# Reading a minibinder's interface with a Vibrio acyl-homoserine-lactone synthase

Let's begin with the surface our binder covers: an exposed strand near the target's N-terminus and the neighbouring helices, where hydrophobic side chains lie among charged ones. The target is a Vibrio acyl-homoserine-lactone synthase, an enzyme that makes quorum-sensing signals.

Here is the target: MEPVVYIRKYAELSEKQKYEMHTLRYDVFVRRLGWSLNTENQLDIDEYDRPDATFIVIEYQNRVVACWRLLHADTPYMLKHTFPELLQGESFDSHQTIELSRFAVDRKVSKQAPHINFTELLFYLVVQYGFEKGYSDFITPTTTGIERIMRHVGIPNQRIGDGKIRMLEHTKSVALRVPINEALRNWFTNTSINQHRLDRAS

And here is our starting minibinder, 73 residues long: MDIDFDDLDPAVLKDFDLEMHFGPDNIRIVAKDKDGNEVTATAPRDNGLGYSLLSAMLKLQRKAARMQRRRSR

This is the structural model for those sequences.
């Protein structure tokens, strides 16, 4: 079967998709990363999983294997309301900014996909979303691991706030900004860079 | 041919939900609006993932614009 991607508001995801996404997030953030979340039934659900929040969901072999959450910065988002110490009062044009959070990939099933890397696919999908919807910036609370992968594949990014690494939920974390500009456009269409770098990072 | 980011118009696809199929040779993207109207476009994968996504999105945008013109009064 081929991978299928849905870009949907939470309210438009099927009950099966929601369950599998929240299970995947539990596996990544609680089991793998050791976050001390108050979860029941092995589901990672938080207050930002609102009906109007946008999600990128990748299905492979009829299961959710990767996801990423997109929160418009005119609505509550994690950097402002949960991790303000990463943001340090830095302000943005909230109308033109999307926050990315809860990046999750099923590493075991991802290795079985013969012709696509789901981490790479998530990067391209979110960047396409930003171009297609006309936003000017992404911001994200993320791990230093994801920061390292973004740098390796060449996605232009910068730390925001004071740039200090902080331990959040047992994980080395930073806040990043990705401007949606000409440099990102050049990254997005550069076939030789995009085909090879992510494989080396894994 | 030449694929240009300046040809993207955010207003055309702003209210569409996307479903994308990543086959071995082609990307196929289906866009649906809240009224159930649907447009579909494909692009080959051989020029890299980003170029192929942009190519498919521009084709999709052209189809959506044609559909909206046909429905105008």

Every structure and outcome we discuss comes from computation rather than measurement. Each trial makes swaps in the binder and is compared with the best design so far, which I'll call the reference.

## Leu18Trp and Arg45Phe

Leu18, on the binder's first strand, makes backbone hydrogen bonds with target Ile7 and Arg8. Arg45, in a binder loop, bonds to the backbone of target His115. Following these swaps, the target is predicted to be bound worse than by the reference.

Trp18 adds a hydrogen bond to target Glu132, while Phe45 meets target His196 and Arg197. Losing the His115 bond may outweigh those gains, but we can't separate the swaps.

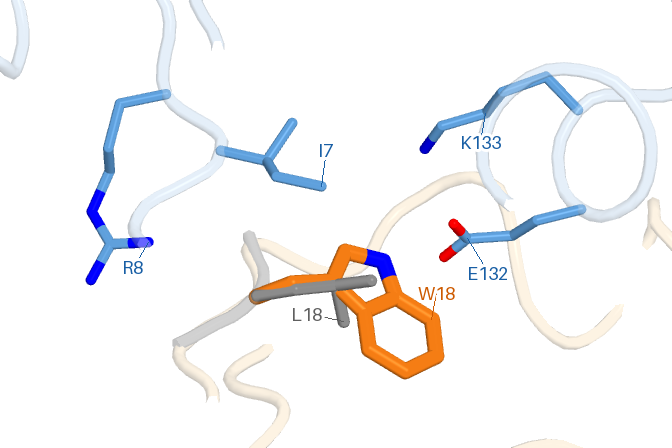
Leu18Trp, with the old side chain gray, the new one orange, and target Ile7, Arg8, Glu132 and Lys133 blue. Dashes in these pictures mark polar contacts in a single prediction; the text goes by what most predictions agree on, which may be fewer bonds.

## Phe5Asn and Arg45Leu

Binder Phe5, in a loop, nestles against target Phe131, Arg185, Phe188 and Thr189, while binder Arg45 holds target His115. Computed against the reference, the pair is negative for binding.

Asn5 keeps only target Phe131 and Arg185, and Leu45 finds no steady partner. Either loss could be responsible.

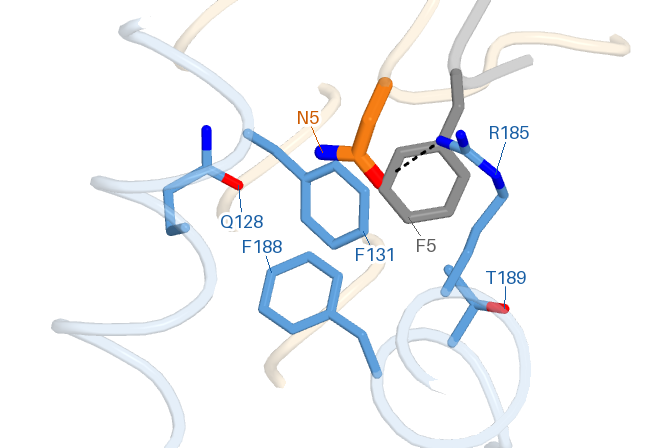
Phe5Asn beside target Phe131, Arg185, Phe188 and Thr189.

## Gly23Phe

Gly23, just past the binder's first strand, grazes target Glu2. Introducing phenylalanine lowers the predicted affinity.

The ring gains nothing, while binder Phe22 loses target Ile116 and binder Arg45 loses target His115. Perhaps this loop needs glycine's flexibility.

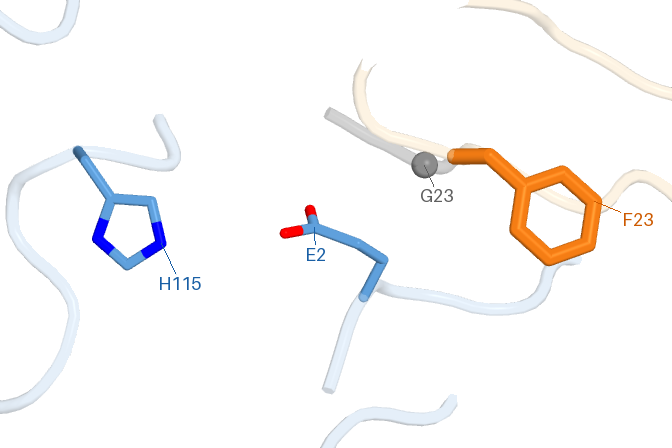
Gly23Phe with target Glu2 and His115.

## Asp6Val and Leu54Arg

Asp6, in a binder loop, forms a salt bridge with target Arg185. Leu54, on the binder's helix, brushes target Phe188 and Thr189. After these swaps, we expect far worse binding than the reference's.

The binder can't be placed reliably. Both swaps make it more positive, which might be unwelcome near target Arg185.

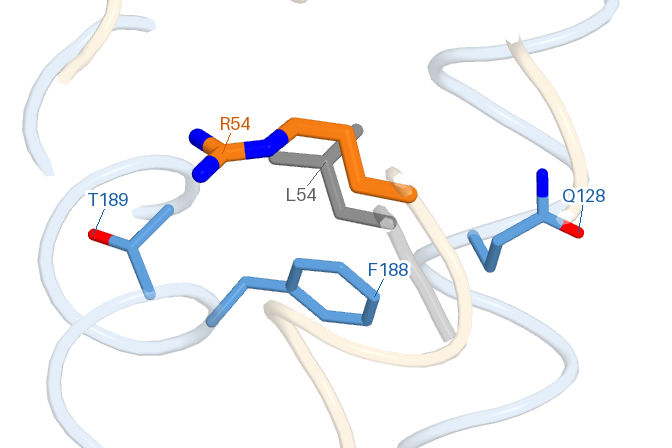
Leu54Arg with target Gln128, Phe188 and Thr189.

## Asp6Trp and Leu53Tyr

Now the salt-bridging Asp6 changes along with Leu53, a binder helix residue resting on target Tyr124 and Phe188. The computed outcome is strongly negative.

No trustworthy arrangement emerges. A lost charge pair and crowding under the helix are both plausible causes.

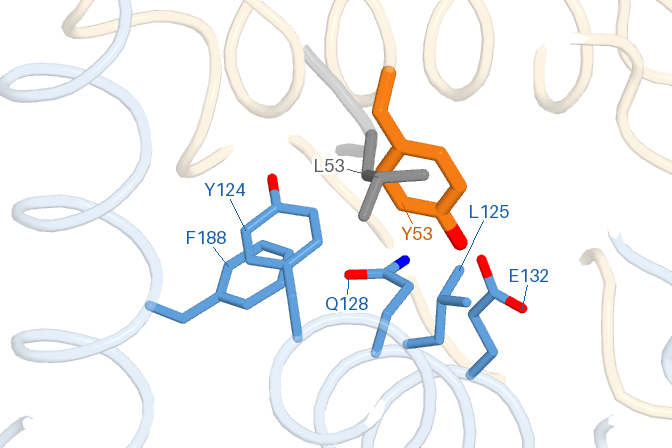
Leu53Tyr with target Tyr124, Leu125, Gln128 and Phe188.

## Phe5Gln

Here we change only binder Phe5, the ring lying against target Phe131 and Phe188. Introducing glutamine lowers the modelled affinity.

Gln5 touches target Arg185 and Thr189 but neither ring, suggesting that a polar amide suits this oily patch poorly.

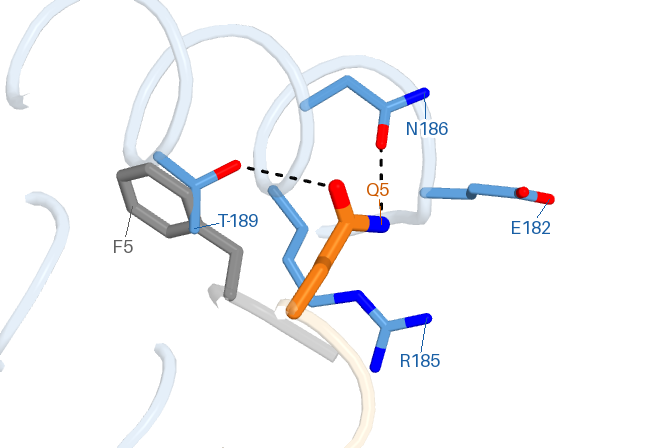
Phe5Gln, with the old binder overlaid on the new pose, near target Glu182, Arg185, Asn186 and Thr189.

## Asp17Lys

Asp17, on the binder's first strand, lies against target Arg8. Following this charge reversal, the target is predicted to be bound better, and we have a new reference.

Lys17 reaches target Glu12, whose negative charge probably suits lysine better than aspartate. Other gains may contribute: binder Asp4 forms a salt bridge with target Arg185, and binder Pro24 meets target His115.

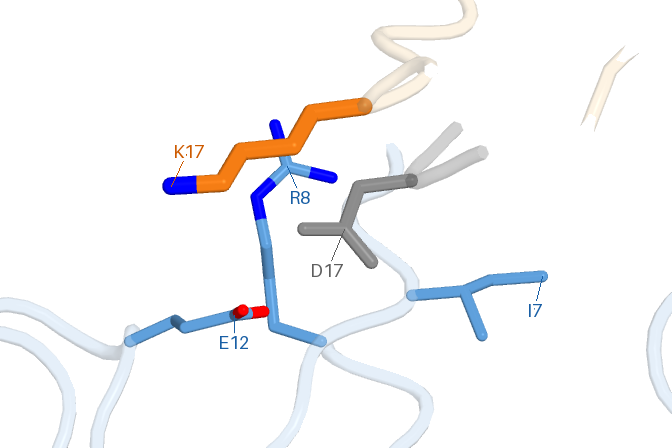
Asp17Lys with target Ile7, Arg8 and Glu12.

## Leu49Arg

Leu49, on the binder's helix, sits against target Glu120, Leu121 and Tyr124. Computed against our new reference, arginine is strongly negative for binding.

There is no dependable pose to inspect. Despite the nearby glutamate, this spot is probably too hydrophobic for a long, charged side chain.

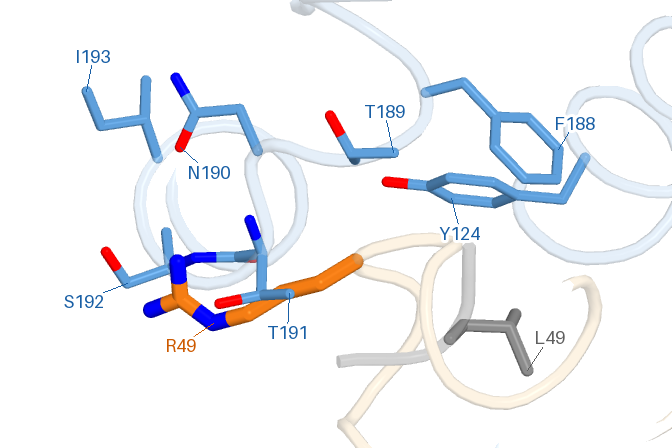
Leu49Arg, overlaid on the earlier design's pose, near target Tyr124, Phe188 and Thr189.

## Tyr51Arg

Tyr51, also on the binder's helix, only skims target Phe188, Thr189 and Thr191. Introducing arginine keeps the predicted affinity about the same, so the reference stands.

Arg51 settles against target Thr189, while binder Leu8 loses target Glu132. These small changes may cancel.

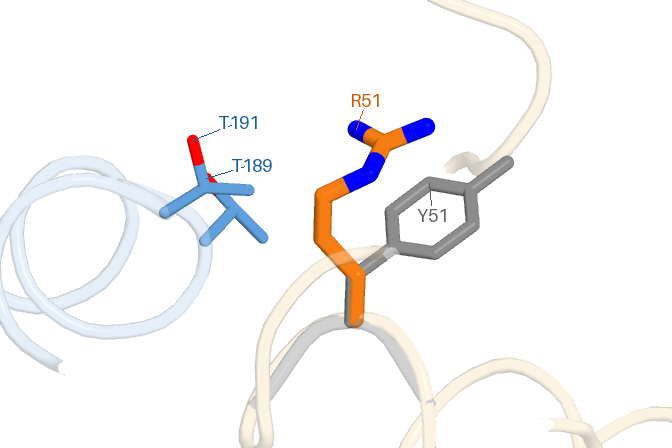
Tyr51Arg with target Thr189 and Thr191.

## Phe5Met

Back to binder Phe5, now touching target Gln128, Phe131, Arg185 and Phe188. With methionine, we expect the target to be bound about as well as by the reference, which we keep.

Met5 retains both target rings, as neither asparagine nor glutamine did. So hydrophobic bulk seems to matter more here than aromaticity.

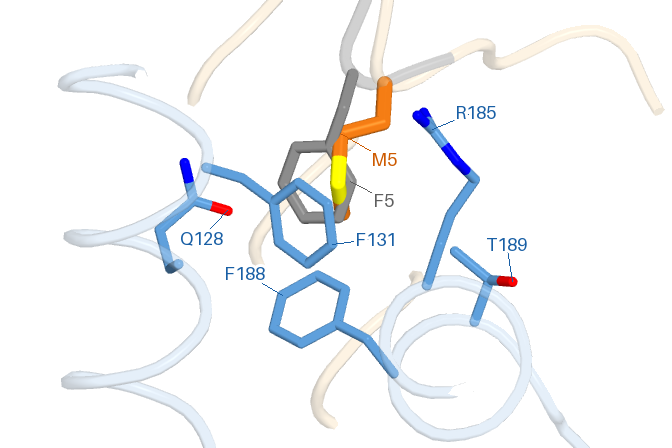
Phe5Met with target Gln128, Phe131, Arg185 and Phe188.

## Phe22Trp

Phe22 ends the binder's first strand, making backbone hydrogen bonds with target Pro3 and His115 and tucking among target Val5, Ile116, Leu121 and Leu125. Introducing tryptophan sharply lowers the predicted affinity.

The binder shifts, leaving Trp22 without lasting contacts. The larger ring probably doesn't fit.

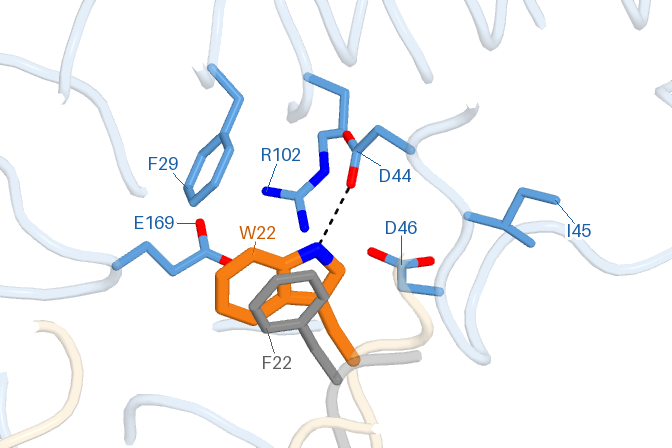
Phe22Trp, with the old binder overlaid on the new pose, near target Phe29, Asp44, Ile45 and Arg102.

## Tyr51Ile

We return to binder Tyr51 and its faint contact with target Phe188, Thr189 and Thr191. Following this swap, modelled binding is far worse.

The binder moves, Ile51 has no steady partner, and binder Asp6 loses its salt bridge. Tyrosine's sparse contacts don't explain so large a drop. Possibly isoleucine, which unlike tyrosine or arginine branches beside the backbone, disturbs the helix.

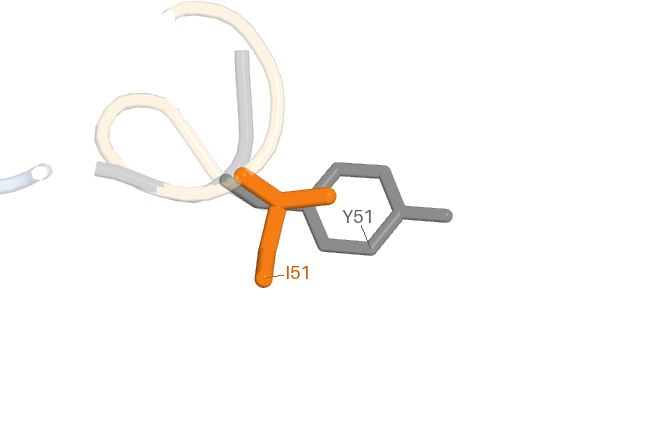
Tyr51Ile, with the old binder overlaid on the new pose.

## Glu19Trp and Leu53Phe

Glu19, on the binder's first strand, lies across target Val4 and Tyr6, while binder Leu53 touches target Gln128 and Phe188. Against the reference, the computed result is strongly negative.

The pose is uncertain. Both aromatic replacements for Leu53 have fared badly, hinting at limited room, but neither comes alone.

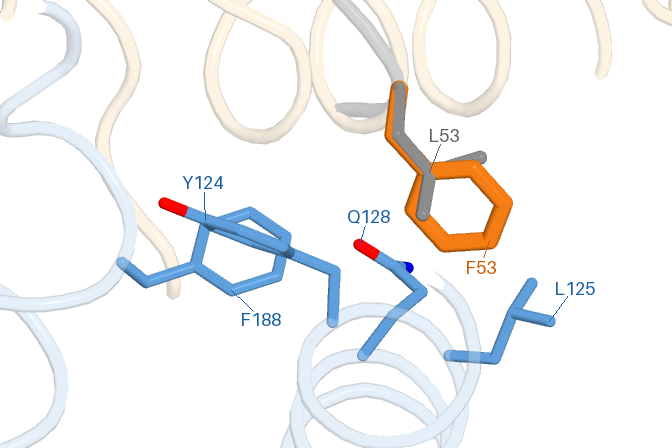
Leu53Phe, overlaid on the earlier design's pose, with target Tyr124, Leu125, Gln128 and Phe188.

## Pro10Asp

Pro10, in a binder loop, just reaches target Glu132. Introducing aspartate lowers the expected affinity.

Asp10 gains a salt bridge with target Lys133 but sits near the negative Glu132. Repulsion, or losing proline's stiffness, may cost more than the bridge repays.

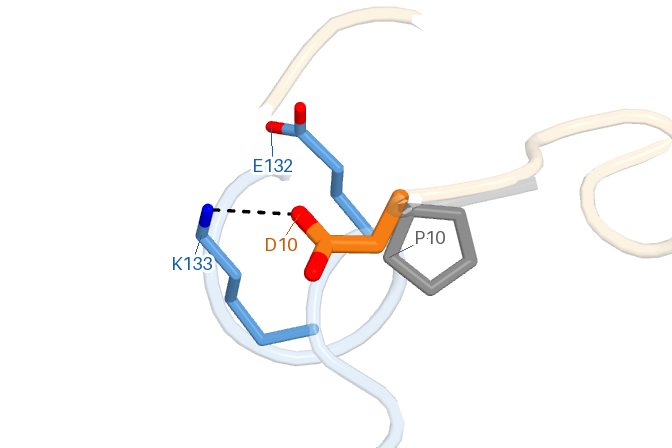
Pro10Asp with target Glu132 and Lys133.

## Leu18Val

Binder Leu18 makes a backbone hydrogen bond to target Arg8. With valine there, the target is predicted to be bound worse.

That bond survives. Farther along, target Leu125 trades binder Phe22 for Met20, and binder Pro24 loses target His115. The strand may sit differently, though the local contacts offer no explanation.

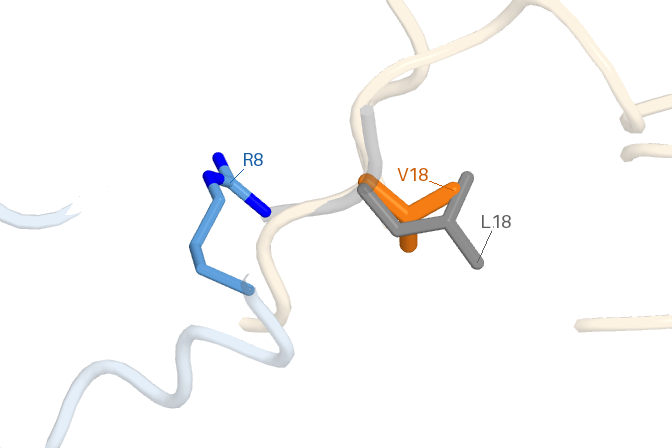
Leu18Val with target Arg8.

## Lys17Asn and Leu49Gly

Binder Lys17 touches target Glu12, and binder Leu49 covers target Glu120, Leu121 and Tyr124. The computed effect on binding is strongly negative.

Asn17 hydrogen-bonds to target Glu12, and Gly49's backbone to target Tyr124, but leucine's packing disappears. That loss is a likely cause, although removing lysine's charge may also matter.

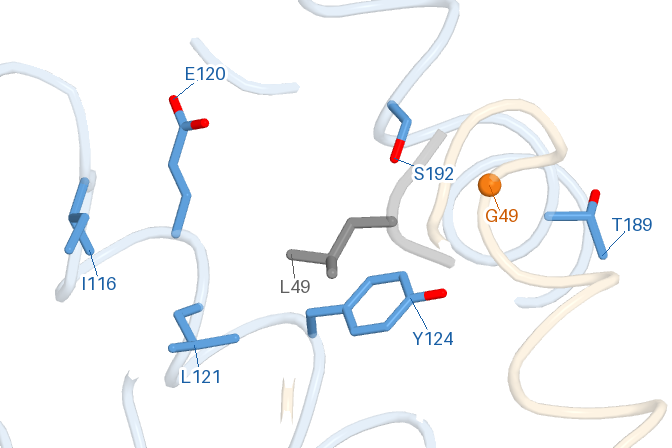
Leu49Gly with target Ile116, Glu120, Leu121 and Tyr124.

## Tyr51Arg and Leu54Tyr

Both binder helix residues make only glancing contact: Tyr51 with target Phe188, Thr189 and Thr191, and Leu54 with target Gln128 and Phe188. Introducing the pair raises the predicted affinity, and both swaps enter the reference.

Arg51 hydrogen-bonds to the backbone of target Thr189. Binder Ile3 engages target Arg185, Phe188 and Thr189, while binder Asp4 and Asp6 lose their salt bridges. Since Tyr51Arg alone changes little, the gain seems to need Tyr54, perhaps indirectly, as it still hardly reaches the target.

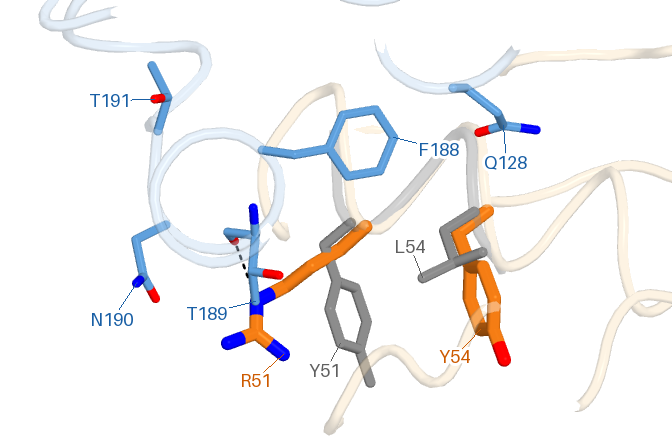
Tyr51Arg and Leu54Tyr with target Gln128, Phe188, Thr189 and Thr191.

## Asp17Lys, Tyr51Arg and Leu54Tyr together

Our best design carries these three swaps. Its interface is modelled with confidence, and its predicted binding is far better than the starting design's.

Here is its sequence: MDIDFDDLDPAVLKDFKLEMHFGPDNIRIVAKDKDGNEVTATAPRDNGLGRSLYSAMLKLQRKAARMQRRRSR

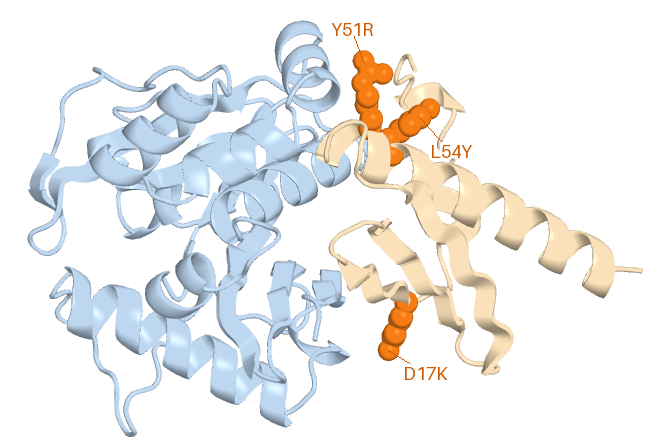
The whole final complex, with the target pale blue, the binder pale orange and the swapped side chains as orange spheres.

So what does this target want? The predictions favor a binder strand paired with the target's, through backbone bonds from binder Met20 and Phe22 to target Val5 and Pro3. They favor well-fitted hydrophobic side chains on the binder: phenylalanine at 22, phenylalanine or methionine at 5, and leucine at 49 and probably 53. At the margins, they favor lysine at 17, near target Glu12, and arginine at 51 together with tyrosine at 54.

On the binder, they argue against polar amides at 5, tryptophan at 22, arginine and probably glycine at 49, and isoleucine at 51. They also prefer the original Pro10, Leu18 and Gly23 to the replacements tried, and suggest preserving binder Arg45's bond to target His115.